A lysine on one strand of the target lay at the heart of the site, where the starting antibody met it with two aromatic rings, an aspartate and a backbone hydrogen bond. The target sequence came from beta-L-arabinobiosidase (HypBA2) of Bifidobacterium longum subsp. longum, and the binder was an antibody Fv. All structures and binding effects described here were inferred by computation, not observed.

Target: TNVDSASKSTTNVAKDADVTGTTYAEKDTNYPAKNAVDGKTVMESFWGTKGSENKTDTLNIKFKDGKQKIDDIRLYFYQSSSSQTISGYAEPANYKLEYQKDDGTWAPIADQVRTPNYAGANYNRIQFTPVETTTIRVTFTPQAGMAVGVKEIEAYNT

Starting design: VH: QVQLVQSGAEVKKPGASVKVSCKAFGYTFTGHYLHWVRQAPGQGLEWVGWINPDSGDTNYAQKFQGRVTMTRDTSISTAYMELSRLRSDDTAVYYCARVRWGYDAFDIWGQGTMVTVSS VL: DIQMTQSPSSVSASVGDRVTIACRASESISSYLNWYQQRPGKAPQLLIYAASRLQSGVPSRFSGSGSGTDFTLTINSLQPEDFATYYCQQSWYYPWTFGGGTKLEIK

Co-folded model of the target and the binder:
């Protein structure tokens, strides 16, 4: 099918995406990567990097329906509080958004407008010049002494 | 119209402190991280760290940890870098620079502030 | 820390020449590699971001290429105003680090 106008909707194309390319996916965490694409933004459903020895960790999102045109990504971060049993998580110090080109190489997503412009504790909206791709990835640099938790990543053509 | 304007040159003795200012014009001050980069005479560029002007959060290169403090005053769109216990090898031009989102590149630089540390 | 190795450290060339400057990262930085031009006595200015994208206002004789660890800045048809020092810089992981610079001298 044509990916141009058919993708303009409220459809989250990242839901149920293949996340097997994710670093620190499941073997050493109680909060596996699939939680970031299950359509839930509640606090118990997140991908968590606590315990990771990596300097950064990358969430890899291969769309289940193949190549998609997208221009809008939404990131929902988990943040620990004193009233919760899940500790050691805060929004990342930095996150980098990339898409996979047809030749398999990665490129930064161009012309990003971030709301908020730093990593907000919960909801973050990133709008950008549309790309057509099968796969996106987000690389997170944690704050010192903290881990990164991603409740959900969503992708839209708006 | 978008620019960063820094405070003037400083001459300091070893052991003293210096505080350099960087005032933003032509854009929303809290909307971009500000970084500090220094350059010793005749040498290359060295990253010092950044401040998020909105939250006040900072991140410093390890070699400056414990000696550098970055602050800001959002009411006057101004960032500050203070470096303490100065040594002669801190002699450098100190630049503030704005980060371009998405690519993390320094798209706007201040004019630089020469800090000379001599006995 | 990601070490950035830039070569050559200096080059002399004539107006109209093609000049190539190399930059190598000690580990992959994807395409998060920037190039700056610094004229004597001036602050650096952004030339190239994301390895290959031209900053607004930069002449098309400048180009960048590469991904991963190996990157190149090329200046086609060198002009007198291109006399400057050029720095590569990675922005993949903190601390952000610069190459040692390449001083371009016009014969």
């Amino acid at each position: 099918t044509n990916v141009d106008s058919a993708s303009k909707s409220t459809t989250n194309v990242a839901k149920d995406a293949d996340v097997t390319g994710t670093t620190y996916a499941e073997k050493d965490t109680n909060y596996p990567a699939k939680n970031a694409v299950d359509g839930k933004t509640v606090m118990e459903s997140f991908w968590g990097t606590k315990g990771s020895e990596n300097k950064t960790d990358t969430l890899n999102i291969k769309f289940k329906d193949g190549k998609q045109k997208i221009d809008d990504i939404r990131l929902y971060f988990y943040q620990s509080s004193s009233s919760q049993t899940i500790s050691g998580y805060a929004e990342p110090a930095n996150y980098k958004l990339e898409y996979q080109k047809d030749d398999g190489t990665w490129a930064p997503i161009a012309d990003q407008v971030r709301t908020p412009n730093y990593a907000g504790a919960n909801y973050n909206r990133i709008q950008f010049t549309p790309v057509e791709t099968t796969t996106i990835r987000v690389t997170f640099t944690p704050q010192a002494g903290m881990a990164v938790g991603v409740k959900e990543i969503e992708a839209y053509n708006t | 119209q978008v620019q960063l304007v820094q405070s003037g040159a400083e001459v300091k003795k070893p052991g003293a402190s210096v505080k350099v200012s960087c005032k933003a014009f032509g854009y929303t001050f809290t909307g971009h991280y500000l970084h500090w980069v220094r350059q010793a005479p005749g040498q290359g560029l060295e990253w010092v760290g950044w401040i998020n002007p909105d939250s006040g959060d900072t991140n410093y290169a390890q070699k400056f940890q414990g000696r550098v403090t970055m602050t800001r005053d959002t009411s006057i769109s101004t960032a500050y870098m203070e470096l303490s216990r100065l040594r002669s090898d801190d002699t450098a031009v100190y630049y503030c620079a704005r980060v371009r989102w998405g690519y993390d590149a320094f798209d706007i630089w201040g004019q630089g502030t020469m800090v000379t540390v001599s006995s | 820390d990601i070490q950035m190795t830039q070569s050559p450290s200096s080059v002399s060339a004539s107006v109209g020449d093609r000049v190539t400057i190399a930059c190598r990262a000690s580990e992959s930085i994807s395409s998060y590699l920037n190039w700056y031009q610094q004229r004597p006595g001036k602050a650096p200015q952004l030339l190239i971001y994301a390895a290959s994208r031209l900053q607004s206002g930069v002449p098309s004789r400048f180009s960048g290429s590469g991904s991963g660890t190996d990157f190149t800045l090329t200046i086609n048809s060198l002009q007198p105003e291109d006399f400057a020092t050029y720095y590569c810089q990675q922005s993949w992981y903190y601390p952000w680090t610069f190459g040692g610079g390449t001083k371009l001298e016009i014969k």

Numbering runs sequentially along each chain; binder residues are labelled heavy or light, and all others belong to the target. Light Y32, light W92 and heavy D104 surrounded that lysine, K96, while heavy W101 lay against R114, N117 and Y118. Each step altered the working design, the best found up to that point.

## Step 1: Heavy 54, light 96

Carrying heavy D54→N/light W96→Y, the binder formed a stronger predicted interaction than the starting design. Heavy N54 preserved the contacts with Y118, while light Y96 added a hydrogen bond to N94. Light Y94 also bonded to N94, and light Y32 to the L97 backbone. This polar network may explain the gain, and both swaps were kept.

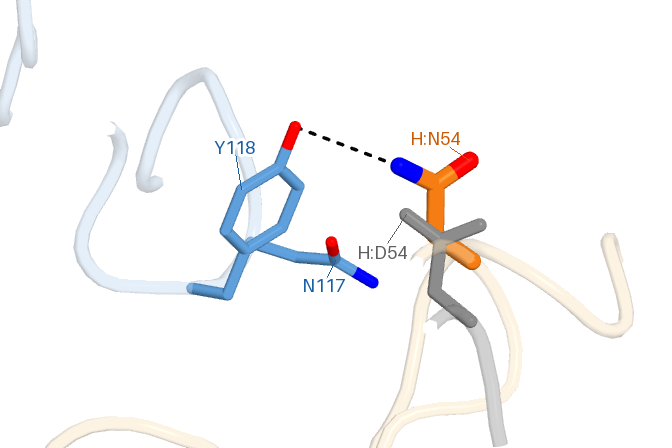
Heavy D54→N, with the old side chain gray, the new one orange, and target N117 and Y118 blue. Here and below, any dashes link polar atoms that lie close in one sampled model; the discussion ignores those that don't recur across predictions.

## Step 2: Heavy 57, light 96

Heavy D57→N/light Y96→W left predicted binding about flat and was not adopted. Neither new residue held a steady contact. Hydrogen bonds to N94, I109, N117 and Y118 disappeared, so the contacts did not explain the tie.

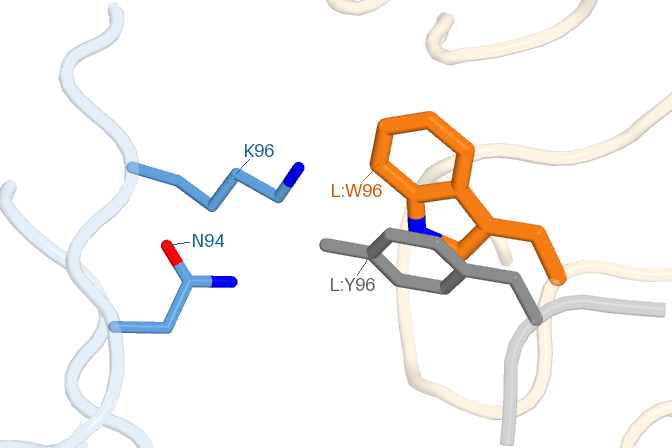
Light Y96→W near target N94 and K96.

## Step 3: Heavy 100, light 96

The binder with heavy R100→P/light Y96→W was expected, with some doubt, to bind less avidly and was dropped. The arginine had only grazed D111, and bonds to N94, N117 and Y118 again vanished. Proline may have constrained the CDR-H3 loop unfavorably.

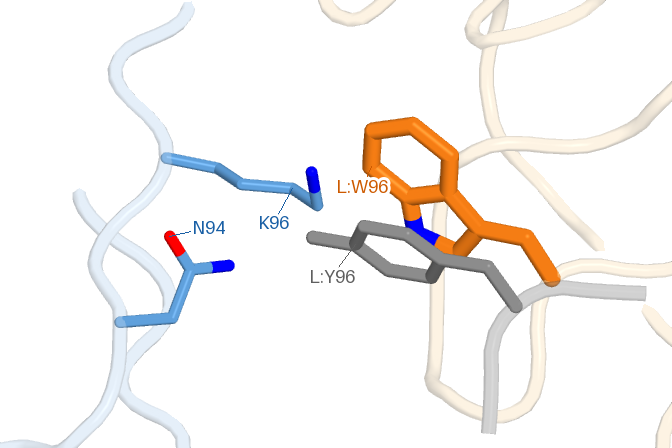
Light Y96→W beside target N94 and K96.

## Step 4: Heavy 32 and 102

With heavy H32→Y/G102→A, the modelled interaction was slightly stronger, and both swaps were retained. Heavy 32 still only brushed N117, but the alanine rested against Q112, which glycine had scarcely reached. Its methyl group plausibly filled a small gap, although neither swap was tested alone.

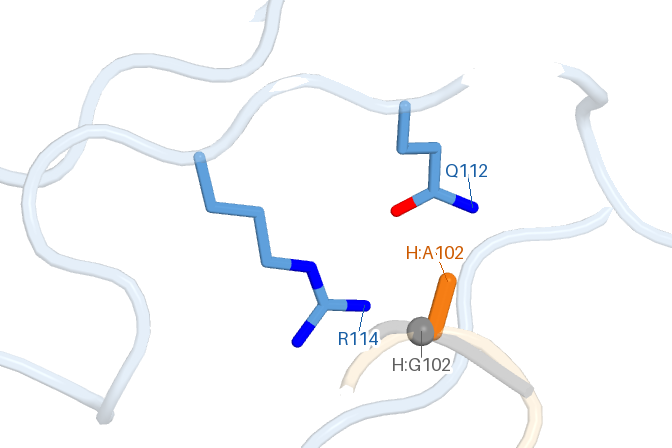
Heavy G102→A near target Q112 and R114.

## Step 5: Heavy 50, 52 and 102, light 94

Heavy W50→F/N52→M/A102→W with light Y94→Q lowered predicted binding and was discarded. The new tryptophan spread across A110, D111 and Q112, and methionine reached N117. However, heavy 50 lost A93, and light 94 lost its N94 bond and T141 packing. The added bulk apparently could not replace those contacts.

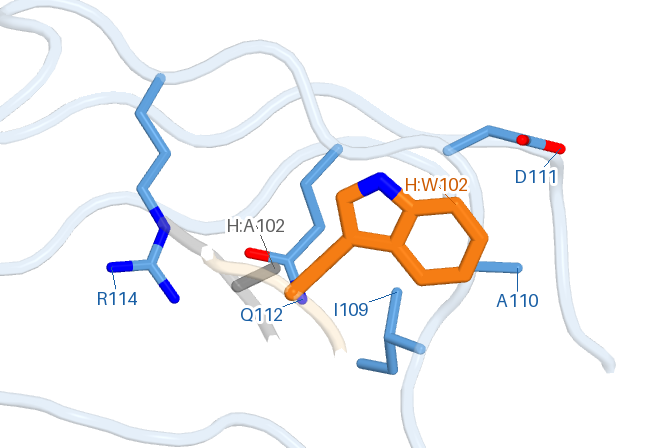
Heavy A102→W near target A110, D111 and Q112.

## Step 6: Heavy 32 and 101, light 93

The binder with heavy Y32→Q/W101→Y and light Y93→D was expected to bind far less avidly and was rejected. Heavy W101 had covered N117 and Y118, and light Y93 had leaned on K55. The variant could not be placed reliably on the target, leaving the cause unresolved.

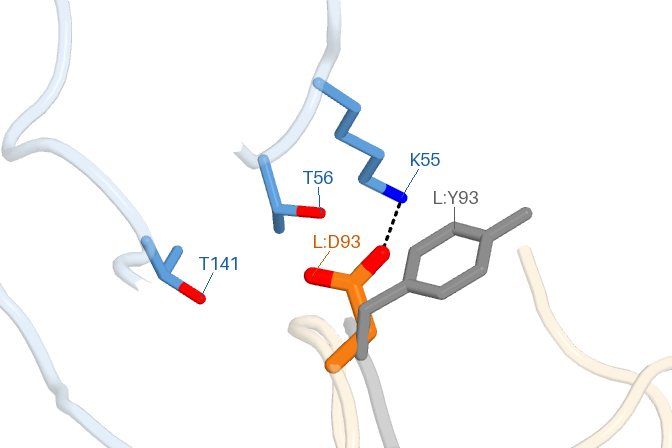
Light Y93→D near target K55, T56 and T141.

## Step 7: Heavy 57, 100 and 101, light 93

Carrying heavy D57→N/R100→W/W101→Y and light Y93→T, the binder formed a slightly stronger predicted interaction and became the working design. Heavy N57 gained a hydrogen bond to Q143, and heavy Y101 added R114 to the packing against N117 and Y118. These gains perhaps outweighed the loss of K55 packing at light 93. Heavy 100 remained without a steady contact.

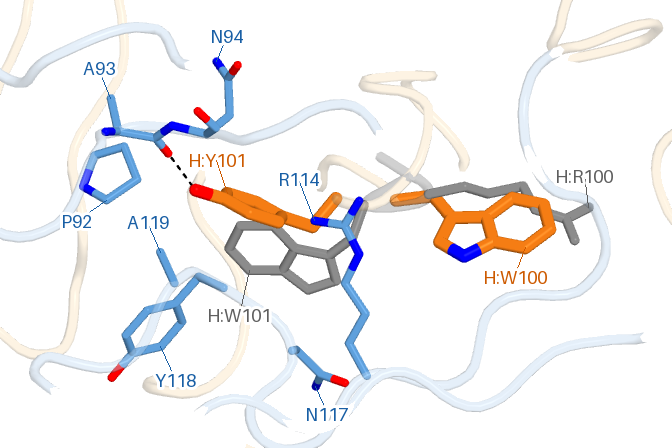
Heavy R100→W/W101→Y with target R114, N117 and Y118.

## Step 8: Heavy 31, 52 and 101

Heavy G31→S/N52→H/Y101→H left computed binding roughly level and was set aside. Heavy 31 lost its backbone bond to N117, and heavy 101 its R114 packing. In possible compensation, heavy H52 settled against Y118 and heavy A102 against R114.

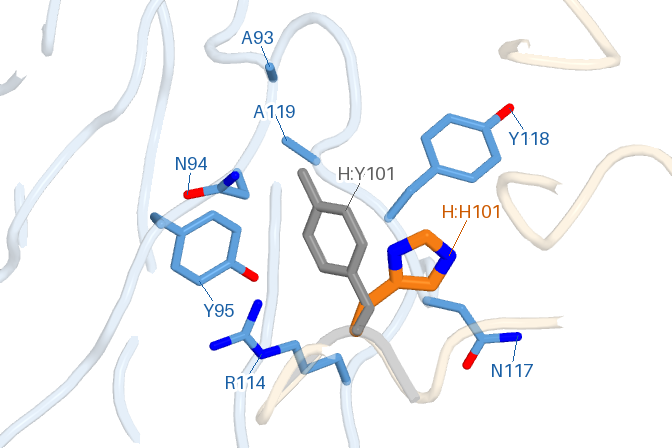
Heavy Y101→H near target R114, N117 and Y118.

## Step 9: Heavy 32, 33 and 102

The binder with heavy Y32→H/Y33→A/A102→S was expected to bind about as avidly as the working design, which stood. Serine maintained the Q112 contact, while heavy A33 no longer reached Y118, suggesting that a ring there was dispensable in this combination.

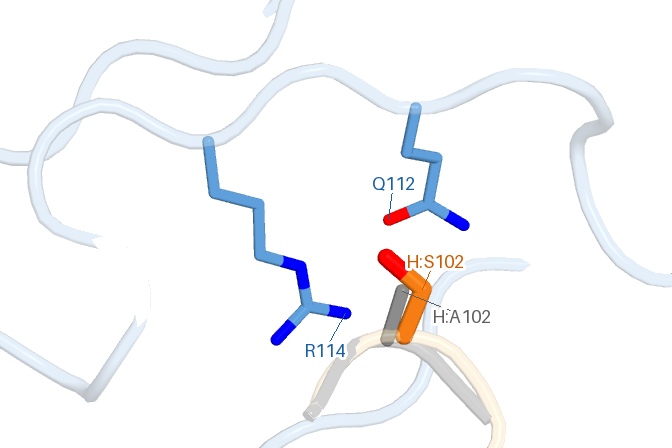
Heavy A102→S near target Q112 and R114.

## Step 10: Heavy 33 and 52

With heavy Y33→F/N52→H, the modelled interaction roughly matched that of the working design, and neither swap was kept. Phenylalanine retained Y118 and added A93, while histidine engaged Y118 more closely. Extra packing on this patch seemed to offer little.

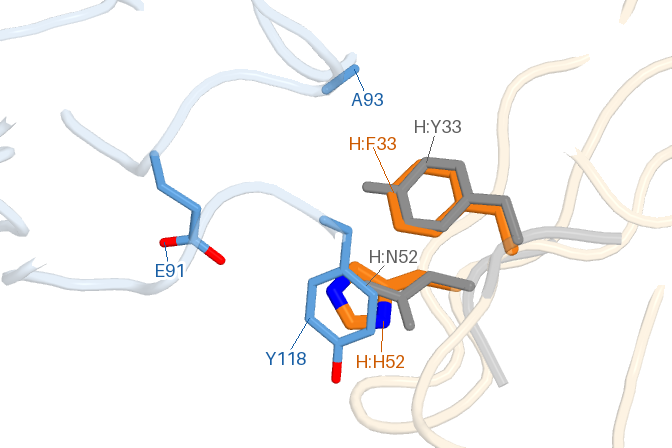
Heavy Y33→F/N52→H near target E91, A93 and Y118.

## Step 11: Heavy 99

Heavy V99→I left predicted binding essentially flat and was not retained. Neither side chain steadily touched the target. Heavy Y101 gained a backbone bond to N94 while light Y94 and light Y32 lost their bonds to N94 and L97, perhaps an even exchange.

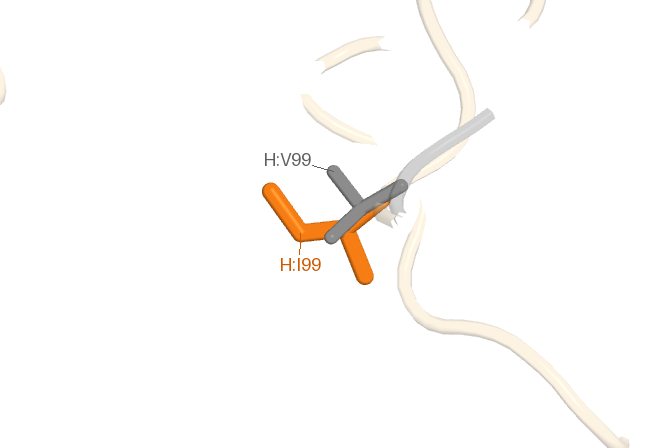
Heavy V99→I, with no target residue close enough to draw.

## Step 12: Heavy 103 and 104

The binder with heavy Y103→L/D104→Y was expected to bind slightly more avidly, and both swaps went forward. Leucine gave up hydrogen bonds to the I109 and D111 backbone. Heavy 104 surrendered its K96 salt bridge and N94 bond, but its new ring lay along N94, Y95 and K96, bonding to the Y95 backbone and R114. Heavy Y101 also gained a backbone bond to R114. Broader contact may have outweighed the lost charge pair.

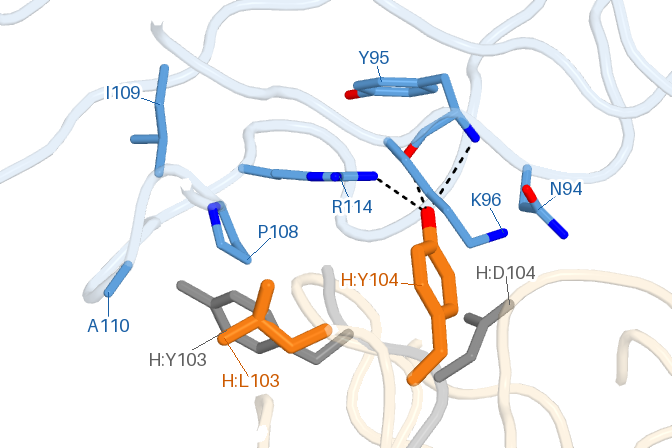
Heavy Y103→L/D104→Y with target N94, Y95, K96, I109 and R114.

## Step 13: Valine at heavy 103

Carrying heavy L103→V, the binder formed a weaker predicted interaction, so leucine stayed. Valine pressed against A110, which leucine had only skimmed, but the heavy Y101 backbone bond to R114 and the light D1 salt bridge to K55 were lost. Its branching near the backbone may have shifted the loop.

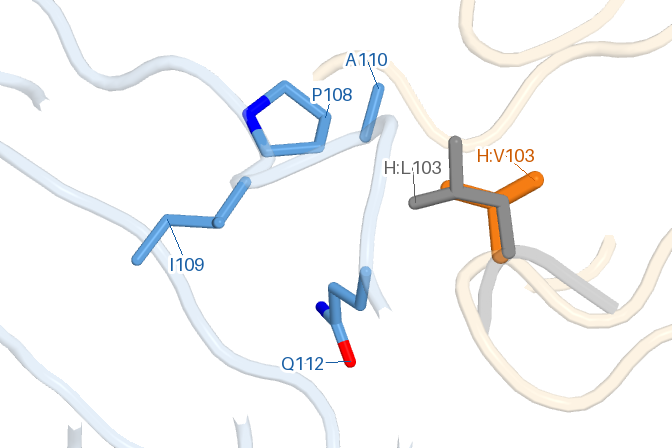
Heavy L103→V near target P108, I109, A110 and Q112.

## Step 14: Tyrosine at heavy 103

Heavy L103→Y reduced computed binding and was dropped. Tyrosine recovered its bonds to the I109 and D111 backbone and rested on P108, yet heavy Y101 again lost its R114 bond. That shared loss suggested that this bond mattered more than the local gains.

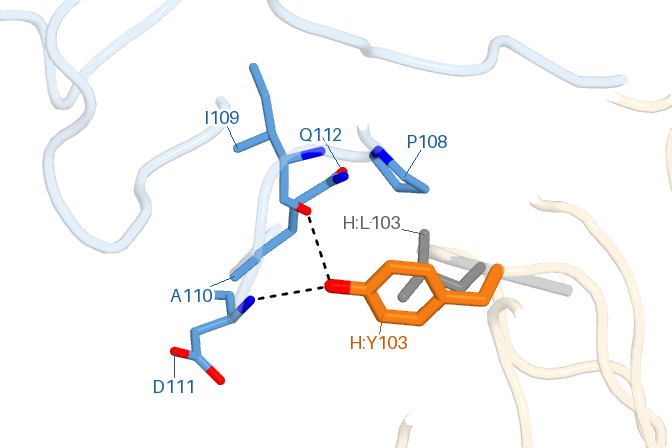
Heavy L103→Y near target P108, I109 and D111.

## Step 15: Histidine at heavy 101

The binder with heavy Y101→H was expected to bind about as avidly as the working design and did not replace it. Histidine exchanged R114 packing for Y118 while keeping N117 and the backbone bond to R114, which may explain the tolerance.

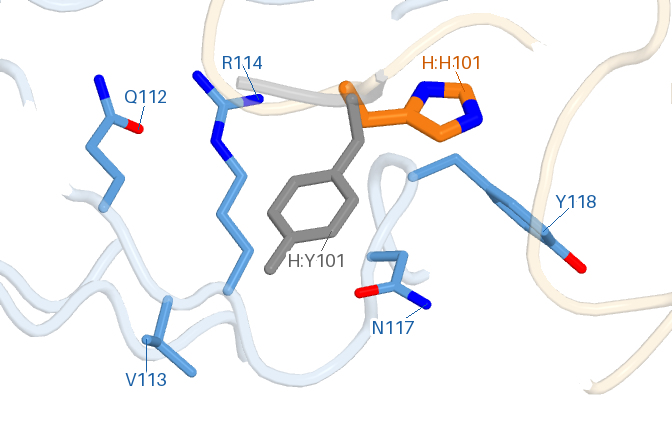
Heavy Y101→H beside target R114, N117 and Y118.

## Step 16: Heavy 101 and 103

With heavy Y101→H/L103→Y, the predicted interaction approximately matched that of the working design, which remained in place. Heavy Y103 bonded to the backbone of I109, D111 and Q112, and this time the R114 bond survived. The smaller ring at heavy 101 apparently let the loop hold both patches, removing the penalty seen in step 14.

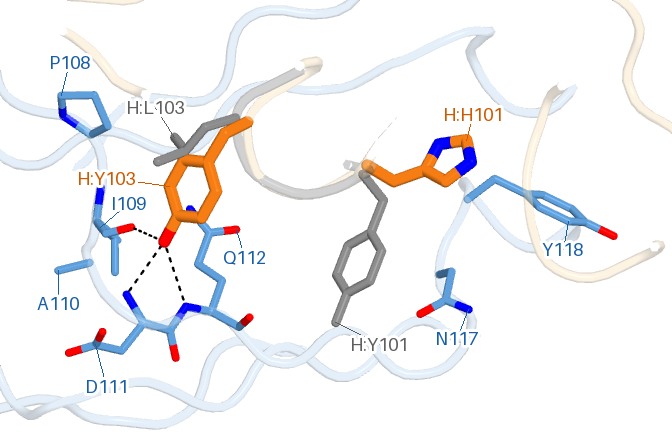
Heavy Y101→H/L103→Y with target I109, D111, Q112, N117 and Y118.

## Step 17: Heavy 99, 101 and 103

Heavy V99→I/Y101→H/L103→Y raised predicted binding slightly, and all three swaps were adopted. Heavy H101 and heavy Y103 made the same contacts as in step 16. The only sequence difference, heavy I99, had no steady target contact and had not helped alone, so any benefit was presumably indirect, perhaps through support of the loop.

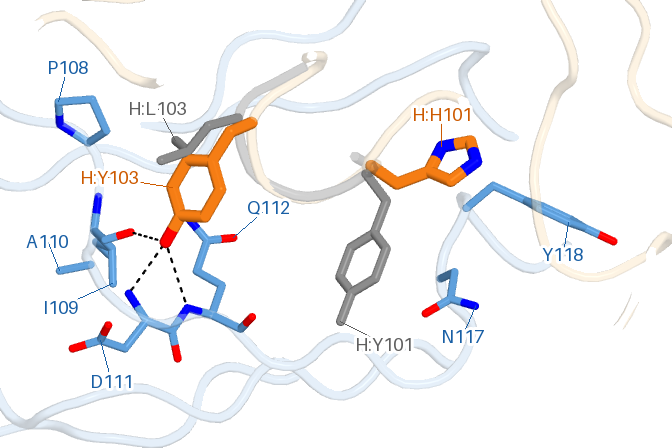
Heavy Y101→H/L103→Y beside target I109, D111, Q112, N117 and Y118.

## Step 18: Glutamine at heavy 101

The binder with heavy H101→Q was expected to bind about as avidly as the working design, and histidine was retained. Glutamine preserved the R114 backbone bond and the packing against N117 and Y118, although heavy T30 and heavy G31 lost their backbone bonds. A ring therefore seemed unnecessary here.

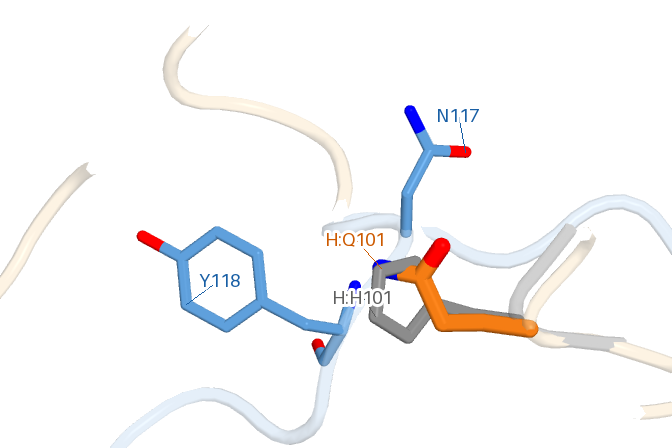
Heavy H101→Q near target N117 and Y118.

## The resulting interface

The design from step 17 was the best overall, with predicted binding far better than at the start. It carried heavy H32→Y/D54→N/D57→N/V99→I/R100→W/W101→H/G102→A/D104→Y and light Y93→T/W96→Y.

Final design: VH: QVQLVQSGAEVKKPGASVKVSCKAFGYTFTGYYLHWVRQAPGQGLEWVGWINPNSGNTNYAQKFQGRVTMTRDTSISTAYMELSRLRSDDTAVYYCARIWHAYYAFDIWGQGTMVTVSS VL: DIQMTQSPSSVSASVGDRVTIACRASESISSYLNWYQQRPGKAPQLLIYAASRLQSGVPSRFSGSGSGTDFTLTINSLQPEDFATYYCQQSWTYPYTFGGGTKLEIK

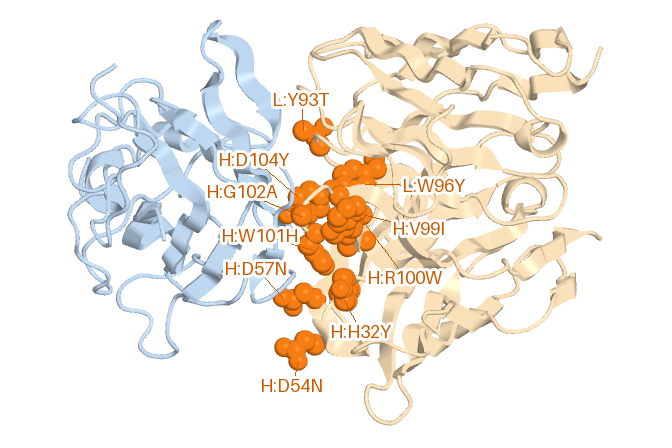
The final complex, with the target pale blue, the binder pale orange and side chains that differ from the start as orange spheres.

The predictions favored aromatic side chains around K96, supplied by heavy Y104 and the unvaried light Y32 and light W92; a salt bridge to the lysine was not required. Light Y94 and heavy N57 provided neutral hydrogen-bonding partners for N94 and Q143, although their separate contributions were not established.

Within CDR-H3, the predictions favored holding R114 through the backbone of heavy 101, with histidine or glutamine there covering N117 and Y118. Heavy 102 suited a small residue against Q112. Tyrosine at heavy 103 could bond to the backbone of I109, D111 and Q112, and fared best alongside heavy I99 and one of those smaller residues at heavy 101.

The predictions disfavored swaps at heavy 103 that cost the R114 backbone bond, and possibly proline at heavy 100. They also disfavored the combinations containing tryptophan at heavy 102 or aspartate at light 93, without isolating either as the cause. Overall, this target appeared to reward loop residues that fitted together more than added contact at any single position.